Designing a nanobody against molybdopterin oxidoreductase

The target is molybdopterin oxidoreductase: MTVEKIVCVLCPMGCKIKYRVEDGKIVSVQGNRCPRGLSYLEDELKEPKRIVPTSVKVVNGELPLVSVKTNRPIPKRLIPKFMQLIKQVQAEAPVKVGDVILKNVLDTGVDVIATRTVKRVNSA

The starting nanobody, numbered sequentially like the target, is: QLQLVESGGGLVQAGGSMRLSCAASRNIRNYEMGWHRQAPGKQRELVAKIALSYPRYADSVKGRFTISRDNTKNTVYLQMNSLKVEDTAVYYCAADDIRRPEEYWGQGTQVTVSS

Folding the sequences together gives this model.
């Protein structure tokens, strides 16, 4: 079982909370110094998150768009801003499956990756 | 590979305004551009950064500073209004590739705010 970590930011103490989750439930918690640390952890774990598939413009590609997705779920509340931002991204062909198209989107630590290969247009 | 050259720094009275420019040696479309500053004896700190059209600011400068970019001129700007003495620092332009762990820094420009 892997122990996960989070820092509670509700007060200046900055408690480092170690926890484990099984079947969507918190099964152990250590490091909080007050009841608010536990509540903070519970709120962070309940935030709805989604993997977001979309398309990105391709420059000099055999196709004008490449399919992409976030490589991990992002908070649902960020999806509208993510969709506005991703429309501005352009990928230069060639694009390969798994290529990082945009790293650390909206400071989430999550990357946007290509889910399809798009070859560069050649004039021969 | 990417070269960054800051300009526009100098001396300004408190309450005044100043605009910094950062000229890049090539296209900056695929970079998160940013401004950092370092006051004497302090750690370098983020001031503002912009990825594509998404700007972010340090709390200490929100409402006073505006970051913008002109990809056709490969240039990033920092408009600084309502300047305070505590804004005195060397300001550095930075570029961080949006896809790869590559970053570049300029040599800095001095901003001095006098009371």
């Amino acid at each position: 079982m892997t122990v996960e970590k989070i820092v509670c930011v509700l007060c200046p103490m900055g408690c480092k909370i170690k926890y484990r989750v099984e079947d969507g439930k918190i099964v152990s918690v250590q490091g909080n110094r007050c009841p608010r640390g536990l509540s903070y952890l519970e709120d962070e774990l309940k935030e709805p998150k989604r993997i977001v598939p979309t398309s990105v413009k391709v420059v000099n590609g055999e196709l004008p768009l490449v399919s992409v997705k976030t490589n991990r779920p992002i908070p649902k509340r960020l999806i509208p801003k993510f969709m506005q931002l991703i429309k501005q991204v352009q990928a230069e062909a060639p694009v390969k499956v798994g290529d990082v198209i945009l790293k650390n989107v909206l400071d989430t630590g999550v990357d946007v990756i290509a889910t399809r290969t798009v070859k560069r247009v050649n004039s021969a | 590979q990417l070269q960054l050259v800051e300009s526009g720094g100098g001396l300004v009275q408190a309450g005044g305004s100043m605009r910094l420019s950062c000229a890049a040696s090539r296209n900056i479309r695929n970079y998160e551009m940013g401004w950092h500053r370092q006051a004497p004896g302090k750690q370098r700190e983020l001031v503002a950064k912009i990825a594509l059209s998404y700007p972010r600011y340090a709390d200490s400068v929100k409402g006073r500073f505006t970051i913008s970019r002109d990809n056709t001129k490969n240039t990033v700007y920092l408009q600084m209004n309502s300047l305070k003495v505590e804004d005195t620092a060397v300001y550095y332009c930075a570029a961080d590739d949006i896809r790869r762990p590559e970053e570049y820094w300029g040599q800095g420009t001095q901003v001095t705010v006098s009371s």

Every structure and binding effect described here is a computed prediction, and none is a laboratory measurement.

The first variant is R99E, in the binder's CDR3 loop, where the arginine rests against target I101. It is predicted to bind more weakly than the starting design, which remains the running best. No reliable pose emerges, so the reason is uncertain, but the shorter, acidic glutamate may cover isoleucine less well than arginine's long stem.

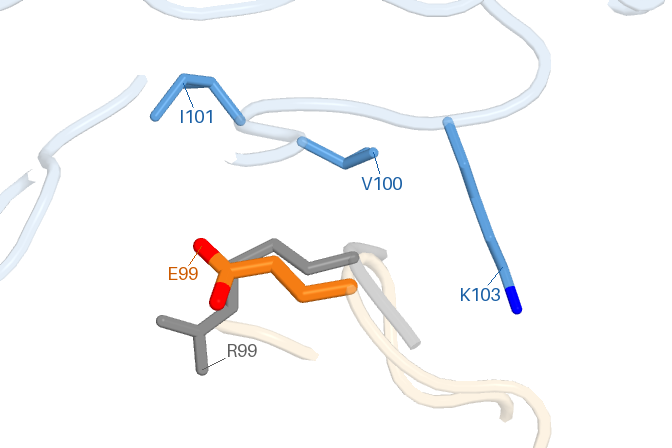
R99E laid onto the earlier pose, with the old side chain in gray, the new one in orange, and target V100, I101 and K103 in blue. The close-ups each come from a single predicted structure, whose polar contacts are dashed; some don't hold up in repeat predictions, and the text doesn't count them.

S53K/I98F alters two loops. In CDR2, S53 hydrogen bonds to target Q88 through both side chain and backbone, while in CDR3, I98 lies against target L102 and pairs its backbone with that of target K103. The calculation disfavors this variant and cannot place it with confidence. Either larger side chain might crowd a close contact.

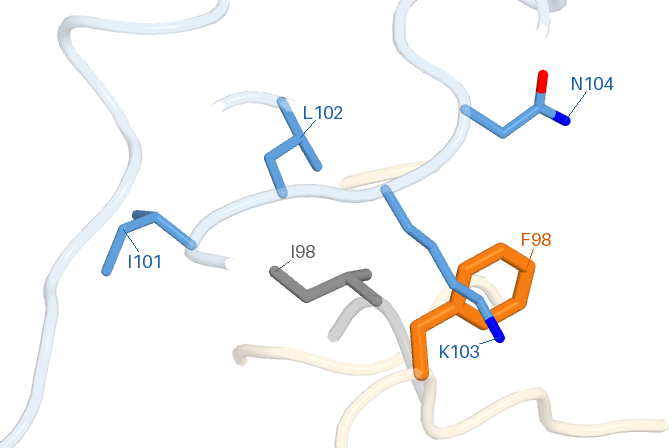
I98F laid onto the earlier pose, beside target I101, L102, K103 and N104.

N30Y/D96R replaces a CDR1 asparagine that grazes target Q90 and a CDR3 aspartate that forms a salt bridge with target K103. The result is expected to be a weaker binder. Its pose is unresolved. Facing lysine with another positive charge is a plausible cost, though the tyrosine could contribute too.

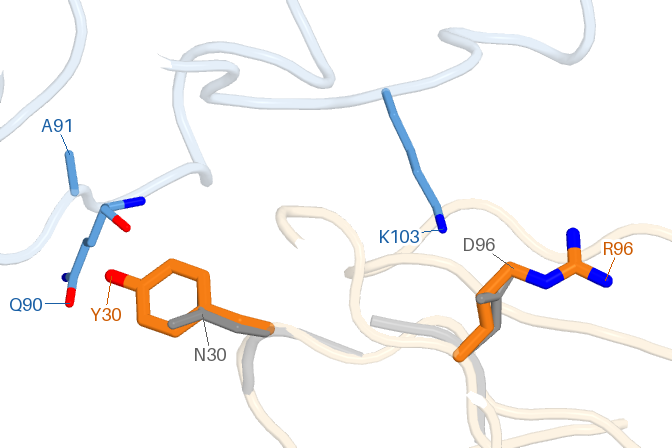
N30Y/D96R laid onto the earlier pose, with target Q90, A91 and K103.

In D96K/R100Y, both original residues engage target K103, D96 through its salt bridge and R100 through a backbone hydrogen bond. Predicted binding weakens, and no dependable arrangement is found. This variant shares a positive charge at 96 with the previous one, which hints that the acid matters, although neither tests it alone.

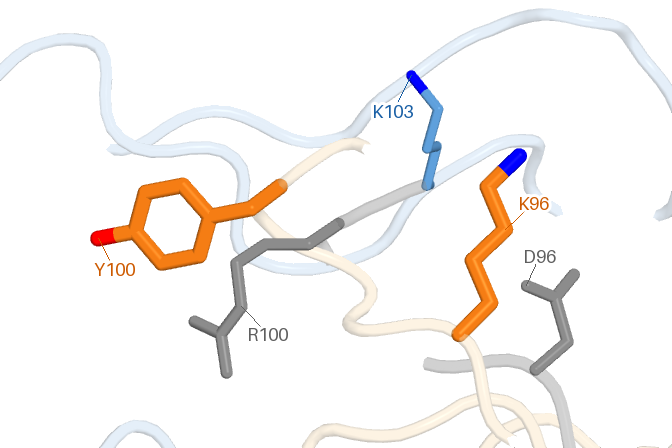
D96K/R100Y, shown with target K103.

Y54F removes the hydroxyl from a CDR2 tyrosine that leans on target K81 and L106. Expected binding is about the same, and the starting design stays the running best. The phenylalanine touches target K81, Q84 and L85, while binder R29 loses contact with target Q90. The hydroxyl appears dispensable.

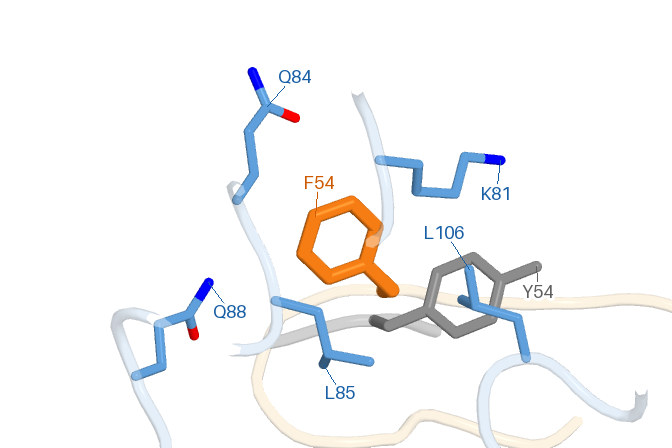
Y54F among target K81, Q84, L85, Q88 and L106.

R99Y puts an aromatic ring in place of the arginine lying on target I101. The modelled interface deteriorates, leaving no trustworthy pose to inspect. Since neither glutamate nor tyrosine substitutes well, arginine's reach or positive charge may be what counts.

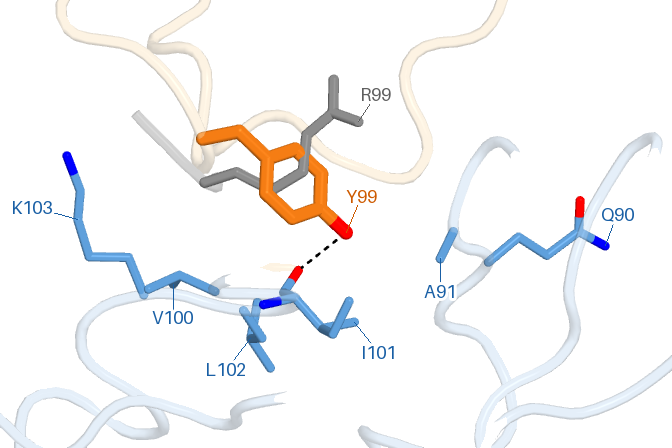
R99Y with target Q90, A91 and V100 through K103.

D97S/I98L changes neighbors that both make backbone hydrogen bonds to target K103, with I98 also touching target L102. This variant is predicted to bind more tightly and becomes the running best. Those contacts all persist, and binder R99 gains a hydrogen bond to the backbone of target V100. The loop may settle more comfortably, but this comparison cannot say which replacement helps.

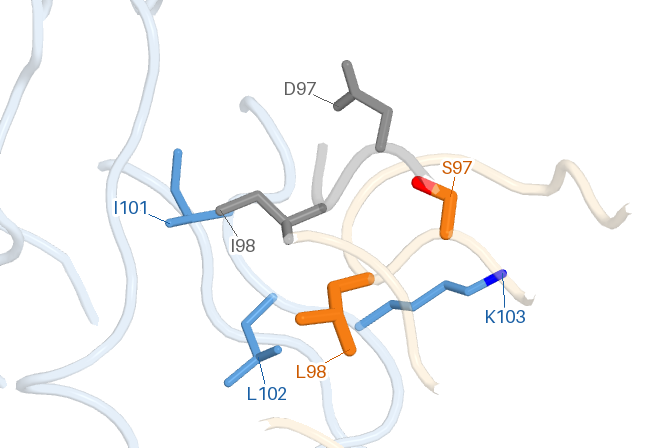
D97S/I98L alongside target I101, L102 and K103.

L98Q swaps the new leucine, which meets target L102 and the backbone of target K103, for a polar residue of similar size. A much weaker binder is expected. Its position on the target is uncertain, but the likely lesson is that target L102 needs a nonpolar partner, since burying an amide is costly unless it finds hydrogen bonds.

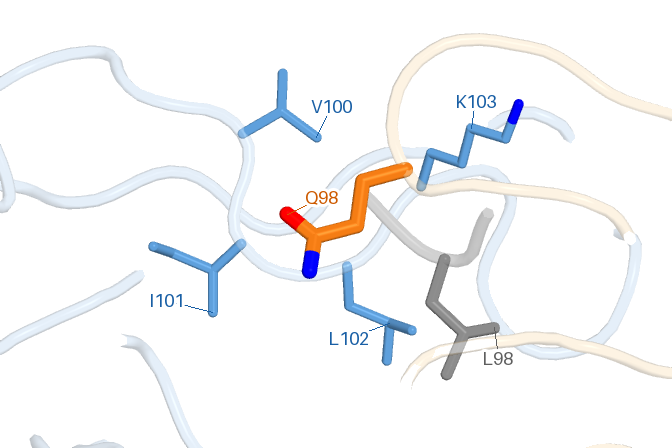
L98Q laid onto the earlier pose, near target V100 through K103.

E103K reverses the charge at the binder's own position 103, a CDR3 site with no lasting target contact. The calculation favors it, and it joins the running best. The lysine makes no steady contact either, although binder L52 now reaches target L102. An effect on loop shape or overall charge is possible, but the contacts offer no direct explanation.

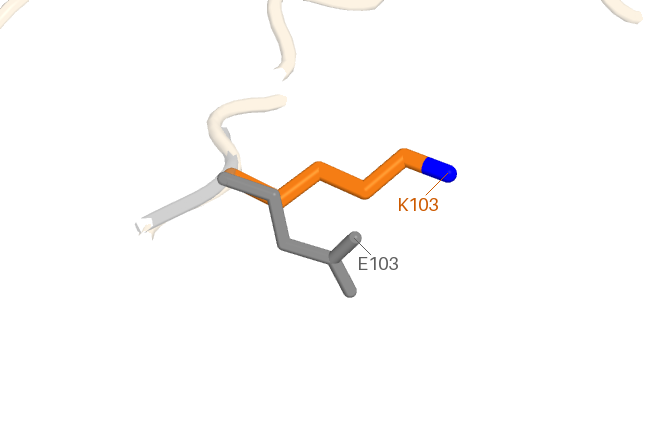
E103K on the binder, with no target residue close enough to be drawn.

Y54W enlarges the CDR2 ring, which in the running best sits against target L85 and L106. The modelled interface improves, and the tryptophan is carried forward. It touches both leucines as well as target K81 and D107, while binder L52 gives up its contact with target L102. The broader ring probably covers this partly hydrophobic patch more fully.

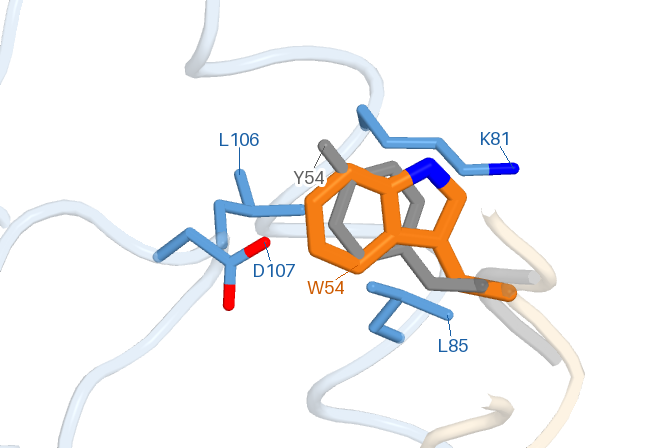
Y54W with target K81, L85, L106 and D107.

L52T/L98K replaces two binder leucines: L52 nestles among target L85, Q88 and V89, and L98 adjoins target L102. The variant is predicted to bind far more weakly and has no well-defined pose. Both replacements bring polar groups to greasy surfaces, so either could be responsible.

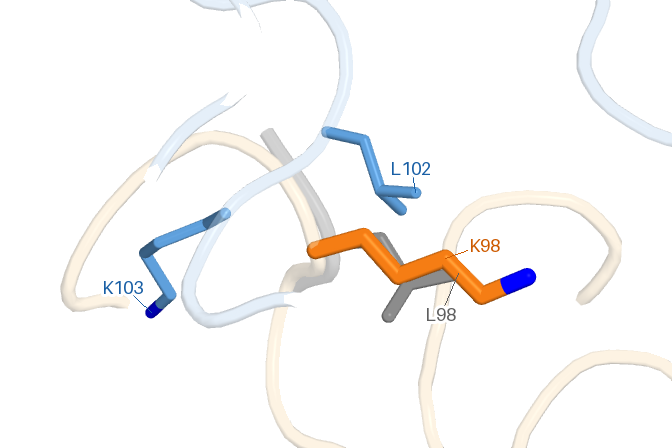
L98K laid onto the earlier pose, beside target L102 and K103.

L98I restores the original isoleucine where leucine contacts target L102 and the backbone of target K103. The calculation shows no real preference, so the running best keeps leucine. The contacts are unchanged, and the two isomers seem interchangeable. That suggests D97S supplied the earlier gain, though the binder has changed elsewhere since then.

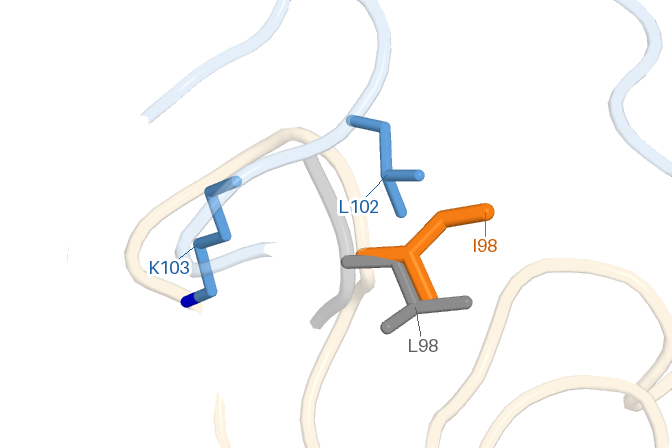
L98I next to target L102 and K103.

W54Y/R99F replaces the tryptophan spanning target K81, L85, L106 and D107, along with the arginine on target I101. It is strongly disfavored by the calculation. Y54 no longer reaches target D107, while F99 still touches target I101. Undoing the tryptophan's gain probably explains part of the drop, and the remainder suggests that nonpolar contact alone cannot stand in for R99.

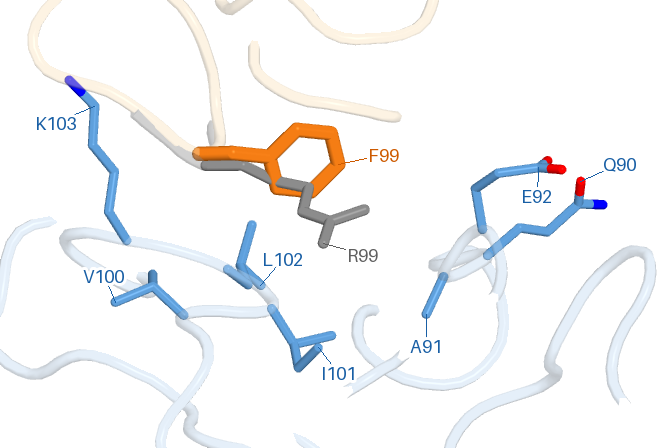
R99F with target Q90 through E92 and V100 through K103.

W54K/E102V puts lysine on the patch around target L85 and L106, and valine in place of a CDR3 glutamate that only brushes target K103. Much weaker binding is predicted, with no convincing placement of the binder. Losing the broad ring and bringing a positive charge near target K81 are plausible causes, although the valine's share is unknown.

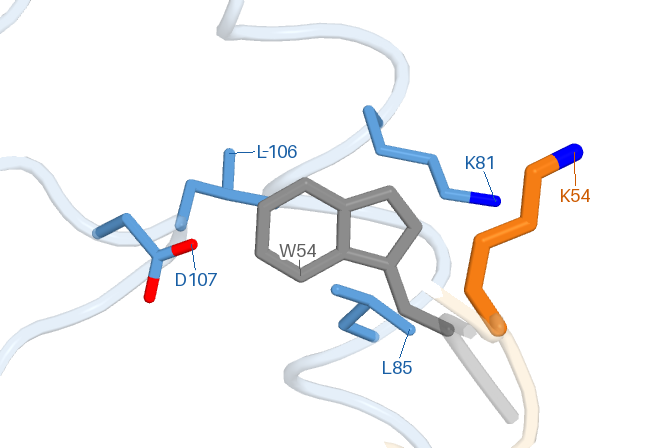
W54K laid onto the earlier pose, among target K81, L85, L106 and D107.

A51V/L98I combines a larger side chain at a CDR2 site that makes no stable target contact with the isomer swap beside target L102. This variant is expected to be a stronger binder and takes over as the running best. V51 also stays out of steady contact, and I98 keeps the leucine's interactions. Because L98I alone made little difference, A51V is the likely source, perhaps by supporting CDR2 from within, though the contacts do not show how.

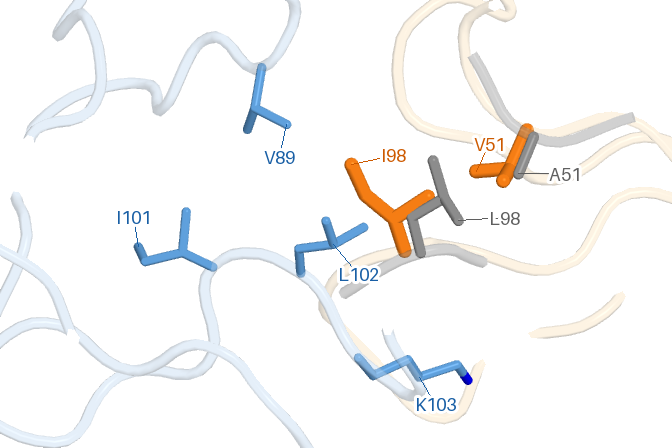
A51V/L98I with target V89, I101, L102 and K103.

W54Y/E102D shrinks the ring lying across target K81, L85, L106 and D107, and shortens a glutamate that now has no persistent target contact. The modelled interface deteriorates. Tyrosine again misses target D107, and D102 finds no partner, so the smaller ring is the more likely cause.

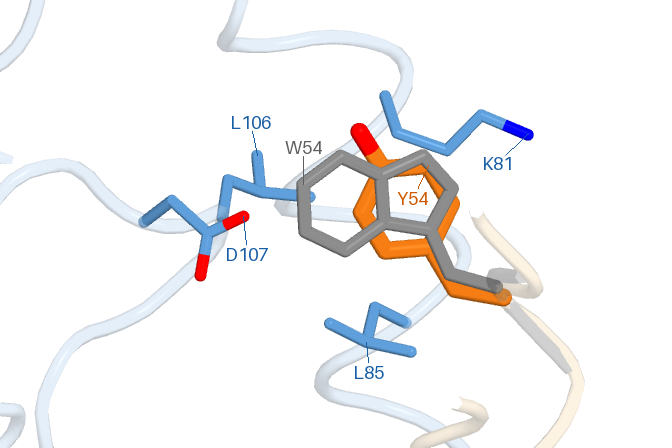
W54Y beside target K81, L85, L106 and D107.

R56K/I98E changes a CDR2 arginine that forms a salt bridge with target D107, and the isoleucine on target L102. The pair is predicted to bind far more weakly. K56 preserves the salt bridge, but E98 only skims target V100, I101 and K103, losing both its packing and its backbone pairing. Binder R99 lets go of target V100 and I101, and binder R100 loses its hydrogen bond to target K103. New contacts from binder N30 to the backbone of target Q90, and from binder L52 to target L102, do not compensate. A charge at the nonpolar site probably loosens this whole stretch of CDR3.

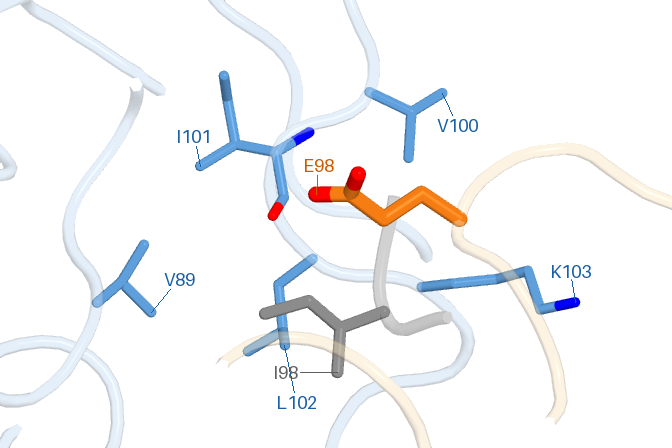
I98E with target V89 and V100 through K103.

L52T, now on its own, shortens the leucine that meets target L85, Q88 and V89. It is disfavored by the calculation. Threonine keeps only the contact with target Q88, which suggests that leucine's length and nonpolar tip are needed to reach the hydrophobic residues nearby.

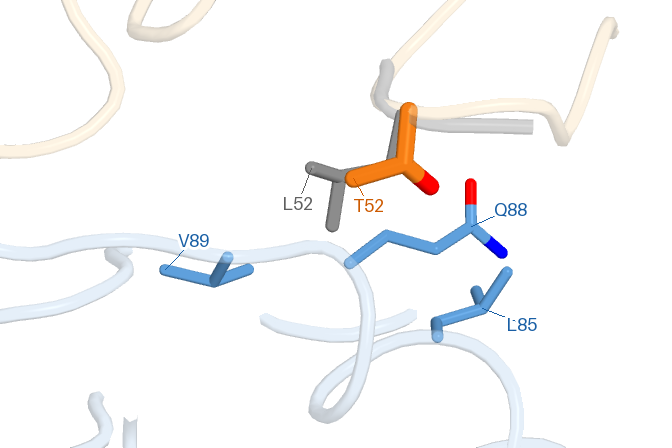
L52T with the earlier binder laid onto the new pose, near target L85, Q88 and V89.

W54M/E102T exchanges the tryptophan covering target K81, L85, L106 and D107 for a flexible nonpolar chain, and replaces the glutamate that has no steady partner. The modelled interface deteriorates sharply. Methionine retains target K81 and L106 but loses L85 and D107, while T102 remains unengaged. Hydrophobicity without a wide, flat ring seems insufficient, although an indirect cost from E102T cannot be excluded.

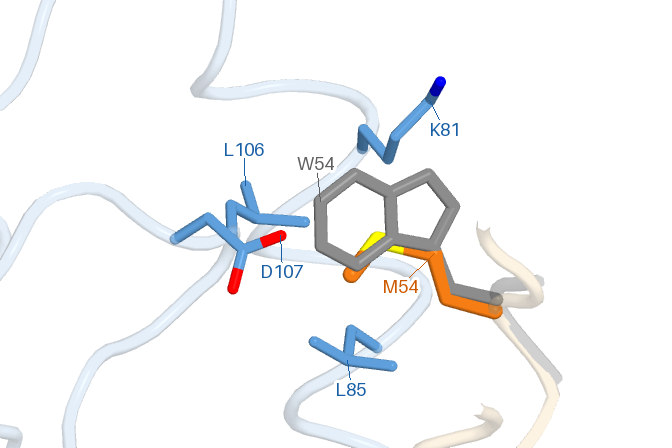
W54M among target K81, L85, L106 and D107.

The best design overall carries A51V/Y54W/D97S/E103K, with position 98 back at its original isoleucine. It has a confidently modelled interface and is predicted to bind far more tightly than the starting nanobody.

Its sequence is: QLQLVESGGGLVQAGGSMRLSCAASRNIRNYEMGWHRQAPGKQRELVAKIVLSWPRYADSVKGRFTISRDNTKNTVYLQMNSLKVEDTAVYYCAADSIRRPEKYWGQGTQVTVSS

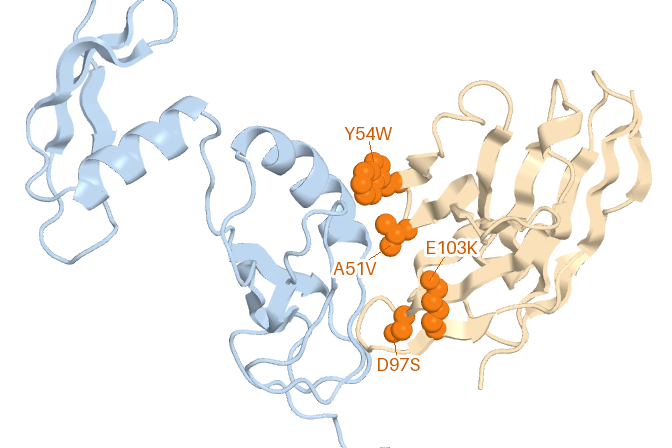
The whole final complex, with the target in pale blue, the binder in pale orange, and the side chains of A51V/Y54W/D97S/E103K as orange spheres.

The predictions favor a binder that holds this target mainly through CDR2 and CDR3. In CDR2, they prefer leucine at 52 to reach target L85 and V89, and tryptophan at 54 to spread over target K81, L85, L106 and D107. Around these, binder S53 hydrogen bonds to target Q88, and binder K49 and R56 form salt bridges with target D107, although none of these three is tested alone.

In CDR3, the backbone of binder residues 97, 98 and 100 hydrogen bonds to target K103. The favored side chains are aspartate at 96 opposite that lysine, isoleucine or leucine at 98 against target L102, arginine at 99 along target V100 and I101, and probably serine at 97. Lysine at binder position 103 and, apparently, valine at 51 help without steady target contact.

The calculations argue against polar or charged residues at 98, threonine at 52, and acidic or aromatic residues at 99. On the less direct evidence of paired replacements, they also discourage a positive charge at 96 and the loss of the aromatic ring at 54.